# Fitting an antibody Fv to a RelE/ParE family toxin

The site on this type II toxin-antitoxin system RelE/ParE family toxin posed a problem of mixed chemistry. Its helices placed leucine, valine and isoleucine beside lysine, arginine and glutamate, with a short strand and both chain ends nearby. A binder had to cover nonpolar surface while leaving the neighbouring charges either water or a suitable partner. None of these binders was made or assayed, and all structures and binding effects are predictions.

Target sequence: MYEVNLLPKAEKWLLNLSKPQLREMVLLIKRLEILGYELELPYSRPLKGTKEKVKELRCTKYGNRLYYIHHENKVYIGLLGGDKKSQTRDVAQADKVARKLKRGVIEYEKH

Starting Fv: VH: QVQLVQSGAEVKKPGASVKVSCKAFGYWFSPSNIHWVRQAPGQGLEWVGWILLLLDDTNYAQKFQGRVTMTRDTSISTAYMELSRLRSDDTAVYYCARSPLAFRQLTIWGQGTMVTVSS VL: DIQMTQSPSSVSASVGDRVTIACRASESIYNDLNWYQQRPGKAPQLLIYAASNRQSGVPSRFSGSGSGTDFTLTINSLQPEDFATYYCQQGYRPPLTFGGGTKLEIK

Here is the predicted structure of the unmutated complex.
Amino acid sequence: MYEVNLLPKAEKWLLNLSKPQLREMVLLIKRLEILGYELELPYSRPLKGTKEKVKELRCTKYGNRLYYIHHENKVYIGLLGGDKKSQTRDVAQADKVARKLKRGVIEYEKH
Amino acid sequence: QVQLVQSGAEVKKPGASVKVSCKAFGYWFSPSNIHWVRQAPGQGLEWVGWILLLLDDTNYAQKFQGRVTMTRDTSISTAYMELSRLRSDDTAVYYCARSPLAFRQLTIWGQGTMVTVSS
Amino acid sequence: DIQMTQSPSSVSASVGDRVTIACRASESIYNDLNWYQQRPGKAPQLLIYAASNRQSGVPSRFSGSGSGTDFTLTINSLQPEDFATYYCQQGYRPPLTFGGGTKLEIK
């Protein structure tokens, strides 16, 4: 069993989705809580070329993406959301946010 | 740390309604479920229901169906439980508690709200 | 509904003792069994989730075991702060249900 936390930007992004898109993202987050590192395509993939080993949760139906990392133990942190149209920019931003988190510049909420 | 802080004690007459609040401090409390659990004086714990905060989907114990409503206001990180047509056997401490989305362990508890129903 | 039966309802023990509390489900709940500690006048606190996993910050003297219908909470080398009421809870299927509680008292 894994814990999934969200940074404030990722949380706000989820709440701004349409209801059908949000339902799909909730299902993906549940899969991550259950499976952790075993979660794979089509629902999750690692983003090669990121310094902080960023992964994406993938909504294939609507193209939404939630970028996340494994933080420690059984904790995952959702960093920010986006879509497939803005992926290059979003991946670079997610890697930057993950670096700040690991350096202690920002802090996630423990549950 | 994350805390759940509930509204203060209430004294009600039979037939009235009560609305208890549960505010999350420290961080935003989605993605999670907020459960409501009550405890009559000297008694054990009884599950009332839950609300899924991101979508406001609810699940109520059959005993409370038709009398309980669970809501949330995401802009102020607050969940609510309203119980109507109160009876004296609704006298209890009402707790809110958080679980993960896919699991039902209650990881963080509010301090409890005493609701007393007397004539 | 899944009924949870706890035994004993109360137990007297001394500091340093080993105490075992049983919880039985009316049908299989696999490992979806949680344990809580409630001190007088306080909210419950999660001790054990998924039958055997200690919550963060819970001392190692607390352990859980079991699966299916029969579950056990064990407290090794009781400390003064362990005198409280303990509840089991199934998370397998709504409505969520608790055991009747076990009050652990100082002898």

Numbering runs sequentially along each chain, without an antibody numbering scheme. Binder residues are marked VH or VL, and all others belong to the target.

VH supplied most of the starting interface. CDR-H1 lay against target L6, E11, L15 and the C-terminal tail, CDR-H2 met the helical surface from L15 to V26, and CDR-H3 covered I29 to I34. Each step was made from the best design so far, the current lead, and compared with it.

## 1. VH position 56

Replacing D with G at position 56 of VH, in CDR-H2, improved predicted binding. The aspartate had only grazed target K19, and the glycine made no lasting contact. The contacts therefore did not explain the gain, although glycine may have eased the loop's turn or spared it the cost of a poorly paired charge. This variant became the current lead.

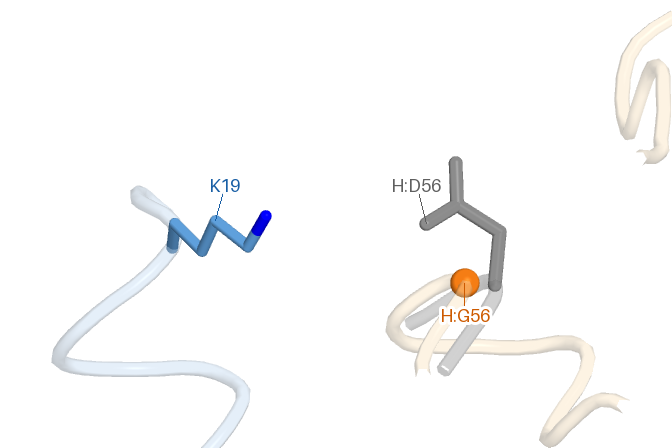
VH D to G at position 56 near target K19, with the old side chain in gray, the new residue in orange and the target in blue. Only one of the repeated predictions is pictured each time, with dashes for its possible hydrogen bonds; a bond that most other predictions lack is treated as absent in the text.

## 2. VH position 54

The replacement of L with Y at position 54 of VH gave a far poorer predicted binder. This CDR-H2 leucine had nestled against target L15, L22 and V26, whereas the tyrosine variant could not be placed reliably. A long, rigid ring with a polar tip probably fitted this aliphatic patch badly. The current lead kept its leucine.

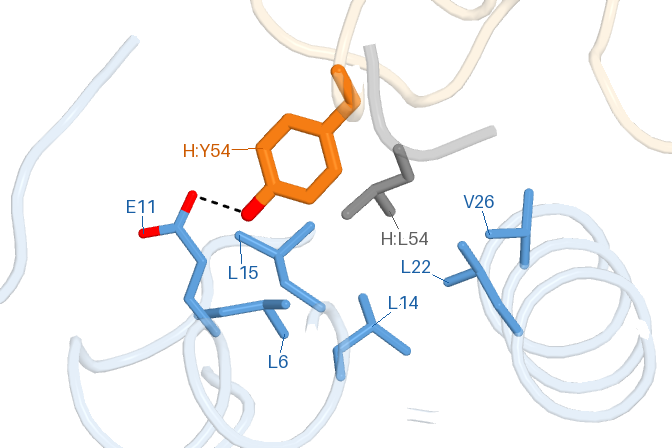
VH L to Y at position 54, with target L6, E11, L14, L15, L22 and V26.

## 3. VH position 28 and VL position 54

With W to Y at position 28 of VH and R to L at position 54 of VL, the variant outperformed the current lead in silico. In CDR-H1, the tryptophan had rested on target E11, while the tyrosine lay against N5, L6, L7, Y108 and E109. Its neighbour VH F29 gave up target L6, Y108 and E109, and VH L55 gained contact with K19.

The smaller ring may have fitted better between the target's strand and tail. The VL position, in CDR-L2, had no persistent contact before or after, but an indirect contribution could not be excluded. Both replacements were carried forward.

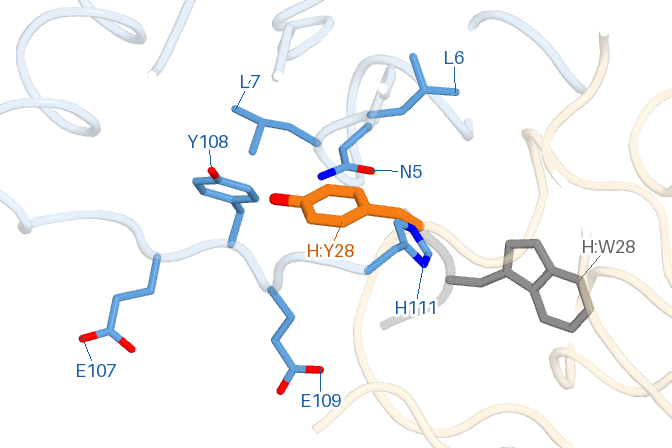
VH W to Y at position 28, with target residues including N5, L6, L7, Y108 and E109.

## 4. VH positions 31 and 54

Combining P to R at position 31 with L to W at position 54, both in VH, sharply reduced predicted binding. The CDR-H1 proline had sat against target L6, and the leucine against L15 and V26. No dependable binding arrangement emerged for the variant. Two much larger residues may have crowded these nonpolar contacts, and neither was kept.

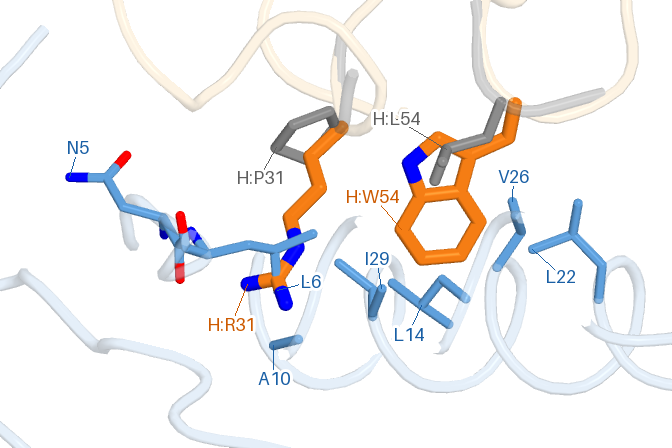
VH P to R at position 31 and L to W at position 54, overlaid on the earlier pose with target residues including L6, L14, L22 and V26.

## 5. VH positions 55 and 57

A variant with L to D at position 55 and D to E at position 57 of VH underperformed badly in silico. In CDR-H2, VH L55 had contacted target K19, L22, R23 and V26, with a backbone hydrogen bond to K19, while VH D57 formed a salt bridge with R23.

The variant's placement was too uncertain to assign contacts. Although the nearby positive charges might seem to invite an aspartate, it probably sacrificed useful nonpolar packing. The longer glutamate may also have disturbed the salt bridge. The current lead stood.

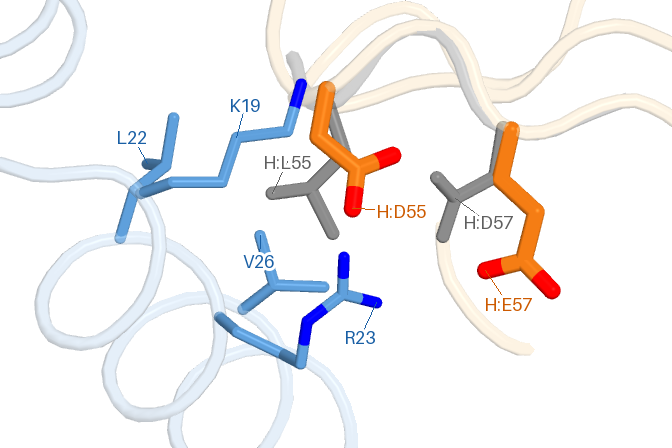
VH L to D at position 55 and D to E at position 57, overlaid on the earlier pose with target K19, L22, R23 and V26.

## 6. VH positions 54 and 101

Predicted binding fell steeply with L to F at position 54 and L to D at position 101 of VH. VH L54 had covered target L15 and V26. VH L101, in CDR-H3, had leaned on I29 and K30 and made a backbone hydrogen bond to E33.

The variant had no reliable pose and was set aside. An aspartate beside target I29 and E33 would plausibly suffer both burial and charge repulsion, but its effect could not be separated from that of the new ring.

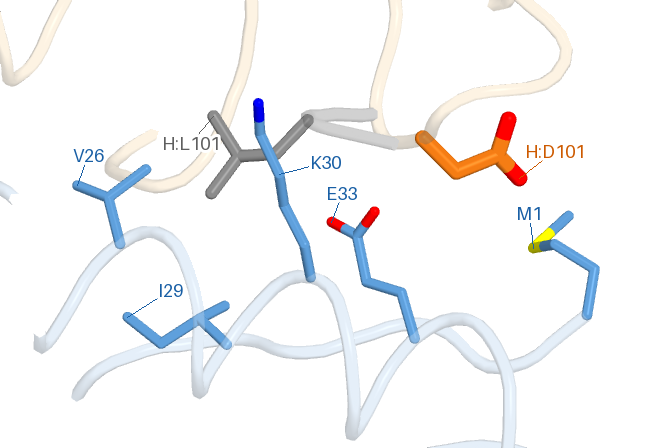
VH L to D at position 101, overlaid on the earlier pose with target M1, V26, I29, K30 and E33.

## 7. VH positions 101 and 103

Two CDR-H3 replacements, L to K at position 101 and F to Y at position 103 of VH, produced a much poorer predicted binder. The leucine had covered target I29 and K30, and the phenylalanine M1, E33 and I34. Where the new side chains would sit remained unresolved.

Variants with either charge at VH position 101 had now fared poorly, suggesting a need for nonpolar packing there, though each carried a second replacement. The current lead was retained.

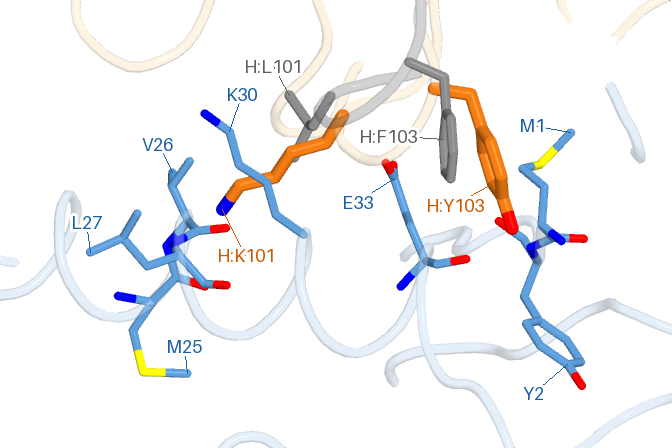
VH L to K at position 101 and F to Y at position 103, overlaid on the earlier pose with target residues including M1, V26, K30 and E33.

## 8. VH positions 31 and 98

Changing P to H at position 31 and R to Q at position 98 of VH greatly reduced predicted binding. The proline had touched target L6 and the CDR-H3 arginine H111, but neither successor held a contact. The binder shifted, VH Y28 lost target L6 and Y108, and VH L55 lost its hydrogen bond to K19. Such widespread losses suggested that one or both original residues helped position the loops. Both were retained.

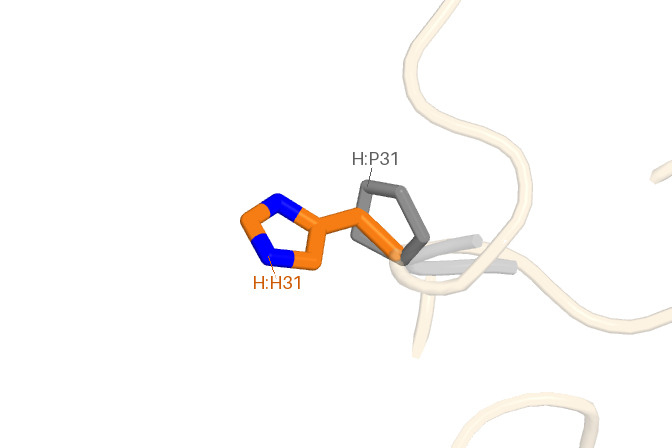
VH P to H at position 31, with the old binder overlaid on the new pose and no target residue near enough to draw.

## 9. VH positions 26 and 55

The pairing of G to A at position 26 and L to G at position 55 of VH underperformed by a wide margin in silico. In CDR-H1, the alanine lost the glycine's faint contact with target E109. VH G55 merely brushed L22, where leucine had spanned K19 to V26. VH F29 took over target L6 from VH Y28, and VH I108 left H111.

Removing the leucine's packing seemed the likelier cause, consistent with step 5, but was not tested alone. Neither replacement went forward.

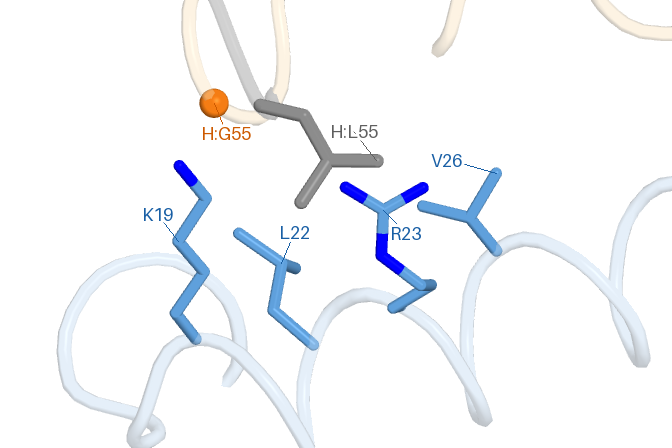
VH L to G at position 55, with target K19, L22, R23 and V26.

## 10. VH positions 30 and 54

A far poorer predicted binder resulted from S to R at position 30 and L to F at position 54 of VH. The CDR-H1 serine had hydrogen-bonded to target E11. In a shifted pose, the arginine instead formed a salt bridge with E109 and hydrogen bonds to H111 and the L6 backbone. The phenylalanine reached target L22 as well as L15 and V26, while VH I108 lost H111.

These attractive new contacts did not explain the outcome. Every variant with an aromatic residue at VH position 54 had fared badly, so poor shape fit there was a reasonable suspicion. The current lead stayed.

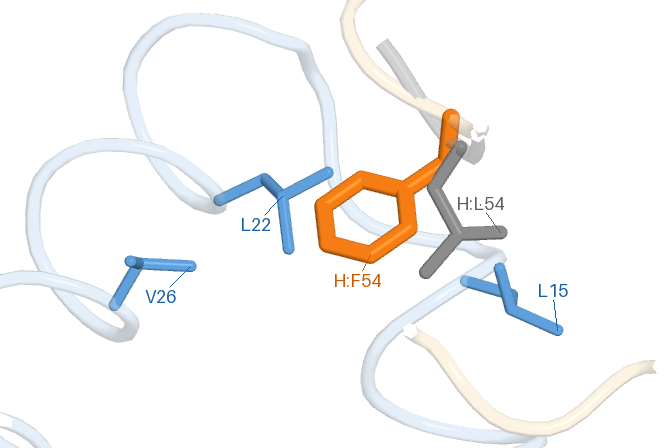
VH L to F at position 54, with the old binder overlaid on the new pose beside target L15, L22 and V26.

## 11. VH positions 52 and 100

Predicted binding improved with L to N at position 52 and P to R at position 100 of VH. In CDR-H2, leucine and asparagine alike only skimmed target V26. In CDR-H3, the proline had scarcely reached E33, whereas the arginine lay against it, formed a salt bridge with E3 and hydrogen-bonded to the Y2 backbone. VH I108 lost its contact with H111.

Arginine's reach and positive charge plausibly suited this acidic corner, although the asparagine may also have contributed. Both entered the current lead.

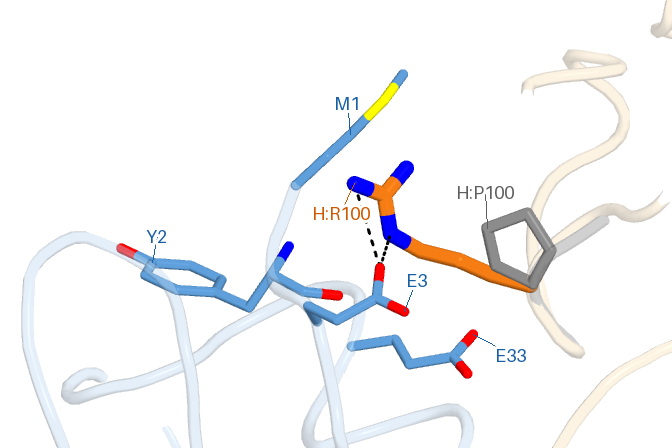
VH P to R at position 100, with target M1, Y2, E3 and E33.

## 12. VH positions 27 and 103

Together, Y to F at position 27 and F to R at position 103 of VH left predicted binding essentially unchanged. The CDR-H1 tyrosine had rested on target Y108 and E109, while its replacement only grazed K110 and H111. VH R103 kept target M1 but gave up E33 and I34. Elsewhere, VH Y28 gained E109 and VH R100 lost its packing against E33.

Either the lost contacts mattered little or the changes offset each other. The variant was not adopted.

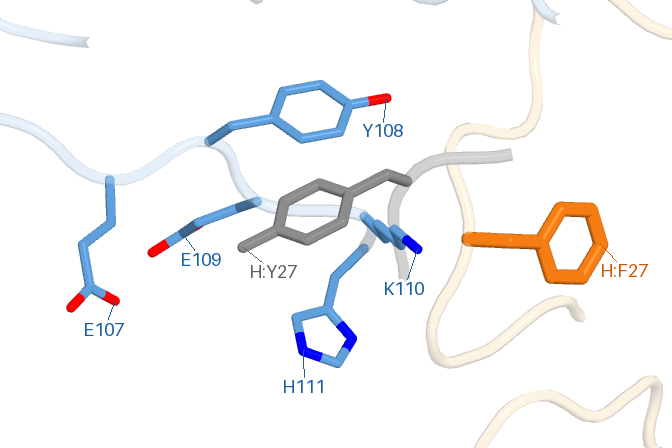
VH Y to F at position 27, with target E107 through H111.

## 13. VH positions 31 and 57

With P to I at position 31 and D to W at position 57 of VH, the design strongly underperformed in silico. The isoleucine kept the proline's contact with target L6 and added V4 and I29. The tryptophan lay against R23 in place of the salt bridge, and VH L55 lost both its packing and its hydrogen bond with K19.

The added nonpolar contact may have been outweighed by the lost charge pair, the loss of proline's backbone constraint, or both. The current lead held.

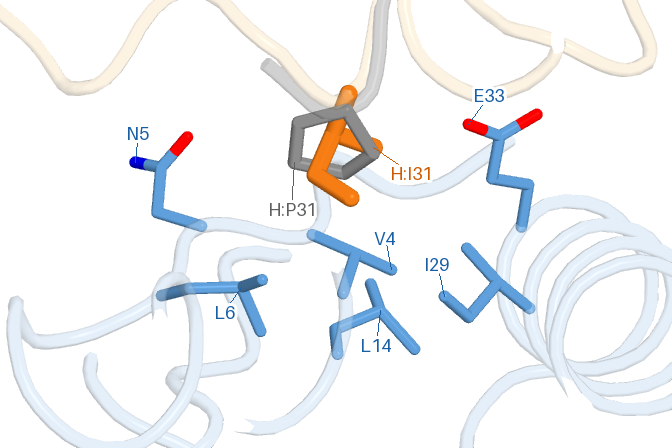
VH P to I at position 31, with target residues including V4, L6 and I29.

## 14. VH position 28

The single replacement of Y with F at position 28 of VH performed about as well as the current lead in silico. In that lead, the tyrosine contacted target N5, while the phenylalanine met L6, L7, Y108 and E109. The hydroxyl thus appeared dispensable, but without a clear gain the tyrosine stayed.

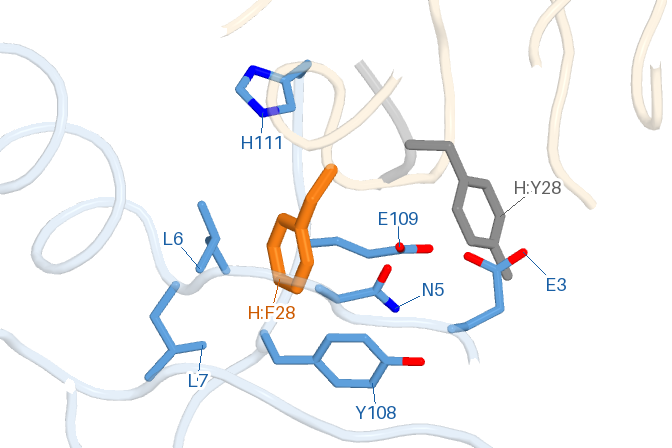
VH Y to F at position 28, with target residues including N5, L6, L7, Y108 and E109.

## 15. VL position 49

Predicted binding was about the same after Y to F at position 49 of VL. Both versions of this framework residue rested against target M1, suggesting that the ring sufficed for the contact. The replacement was not carried forward.

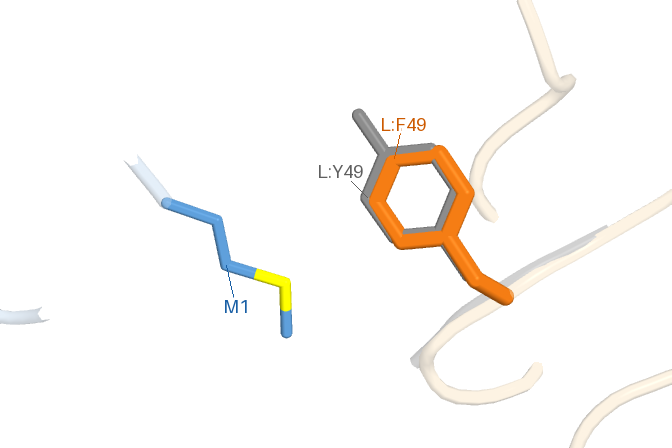
VL Y to F at position 49, with target M1.

## The resulting design

The best design came from step 11 and was a far better predicted binder than the start. In VH it carried W to Y at position 28, L to N at position 52, D to G at position 56 and P to R at position 100. In VL it carried R to L at position 54. Its interface was modelled with confidence.

Final Fv: VH: QVQLVQSGAEVKKPGASVKVSCKAFGYYFSPSNIHWVRQAPGQGLEWVGWINLLLGDTNYAQKFQGRVTMTRDTSISTAYMELSRLRSDDTAVYYCARSRLAFRQLTIWGQGTMVTVSS VL: DIQMTQSPSSVSASVGDRVTIACRASESIYNDLNWYQQRPGKAPQLLIYAASNLQSGVPSRFSGSGSGTDFTLTINSLQPEDFATYYCQQGYRPPLTFGGGTKLEIK

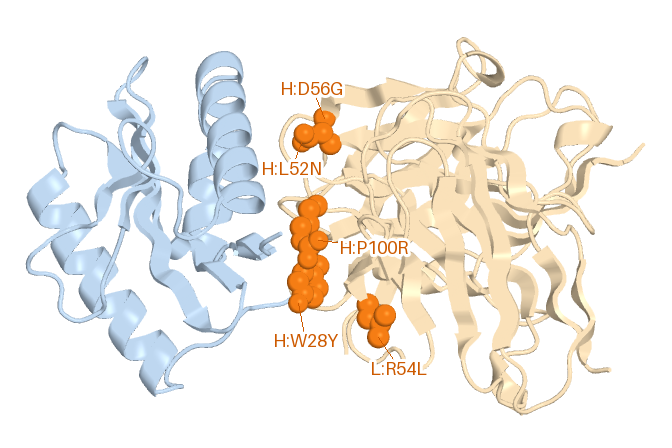
The whole final complex, with the target in pale blue, the binder in pale orange and side chains that differ from the start as orange spheres.

## What this target wants from a binder

The predictions favored leucines at VH positions 54, 55 and 101, against the helical surface running from target L14 to K30. Around these, they favored matched polar groups: VH D57 with target R23, VH R100 with E3, VH S30 with E11, and the backbone of VH L101 and VH A102 with E33. The stronger predicted binders also had glycine at VH position 56, proline at position 31, and tyrosine or phenylalanine at position 28. VL position 49 accepted either of those rings, and VH positions 27 and 103 tolerated a joint change.

The predictions disfavored aromatic residues at VH position 54, aspartate or glycine at position 55, charge at position 101, and replacement of VH P31 or VH D57. Of these warnings, only tyrosine at VH position 54 was tested alone. The others, like the preference for VH R100, were inferred from paired replacements.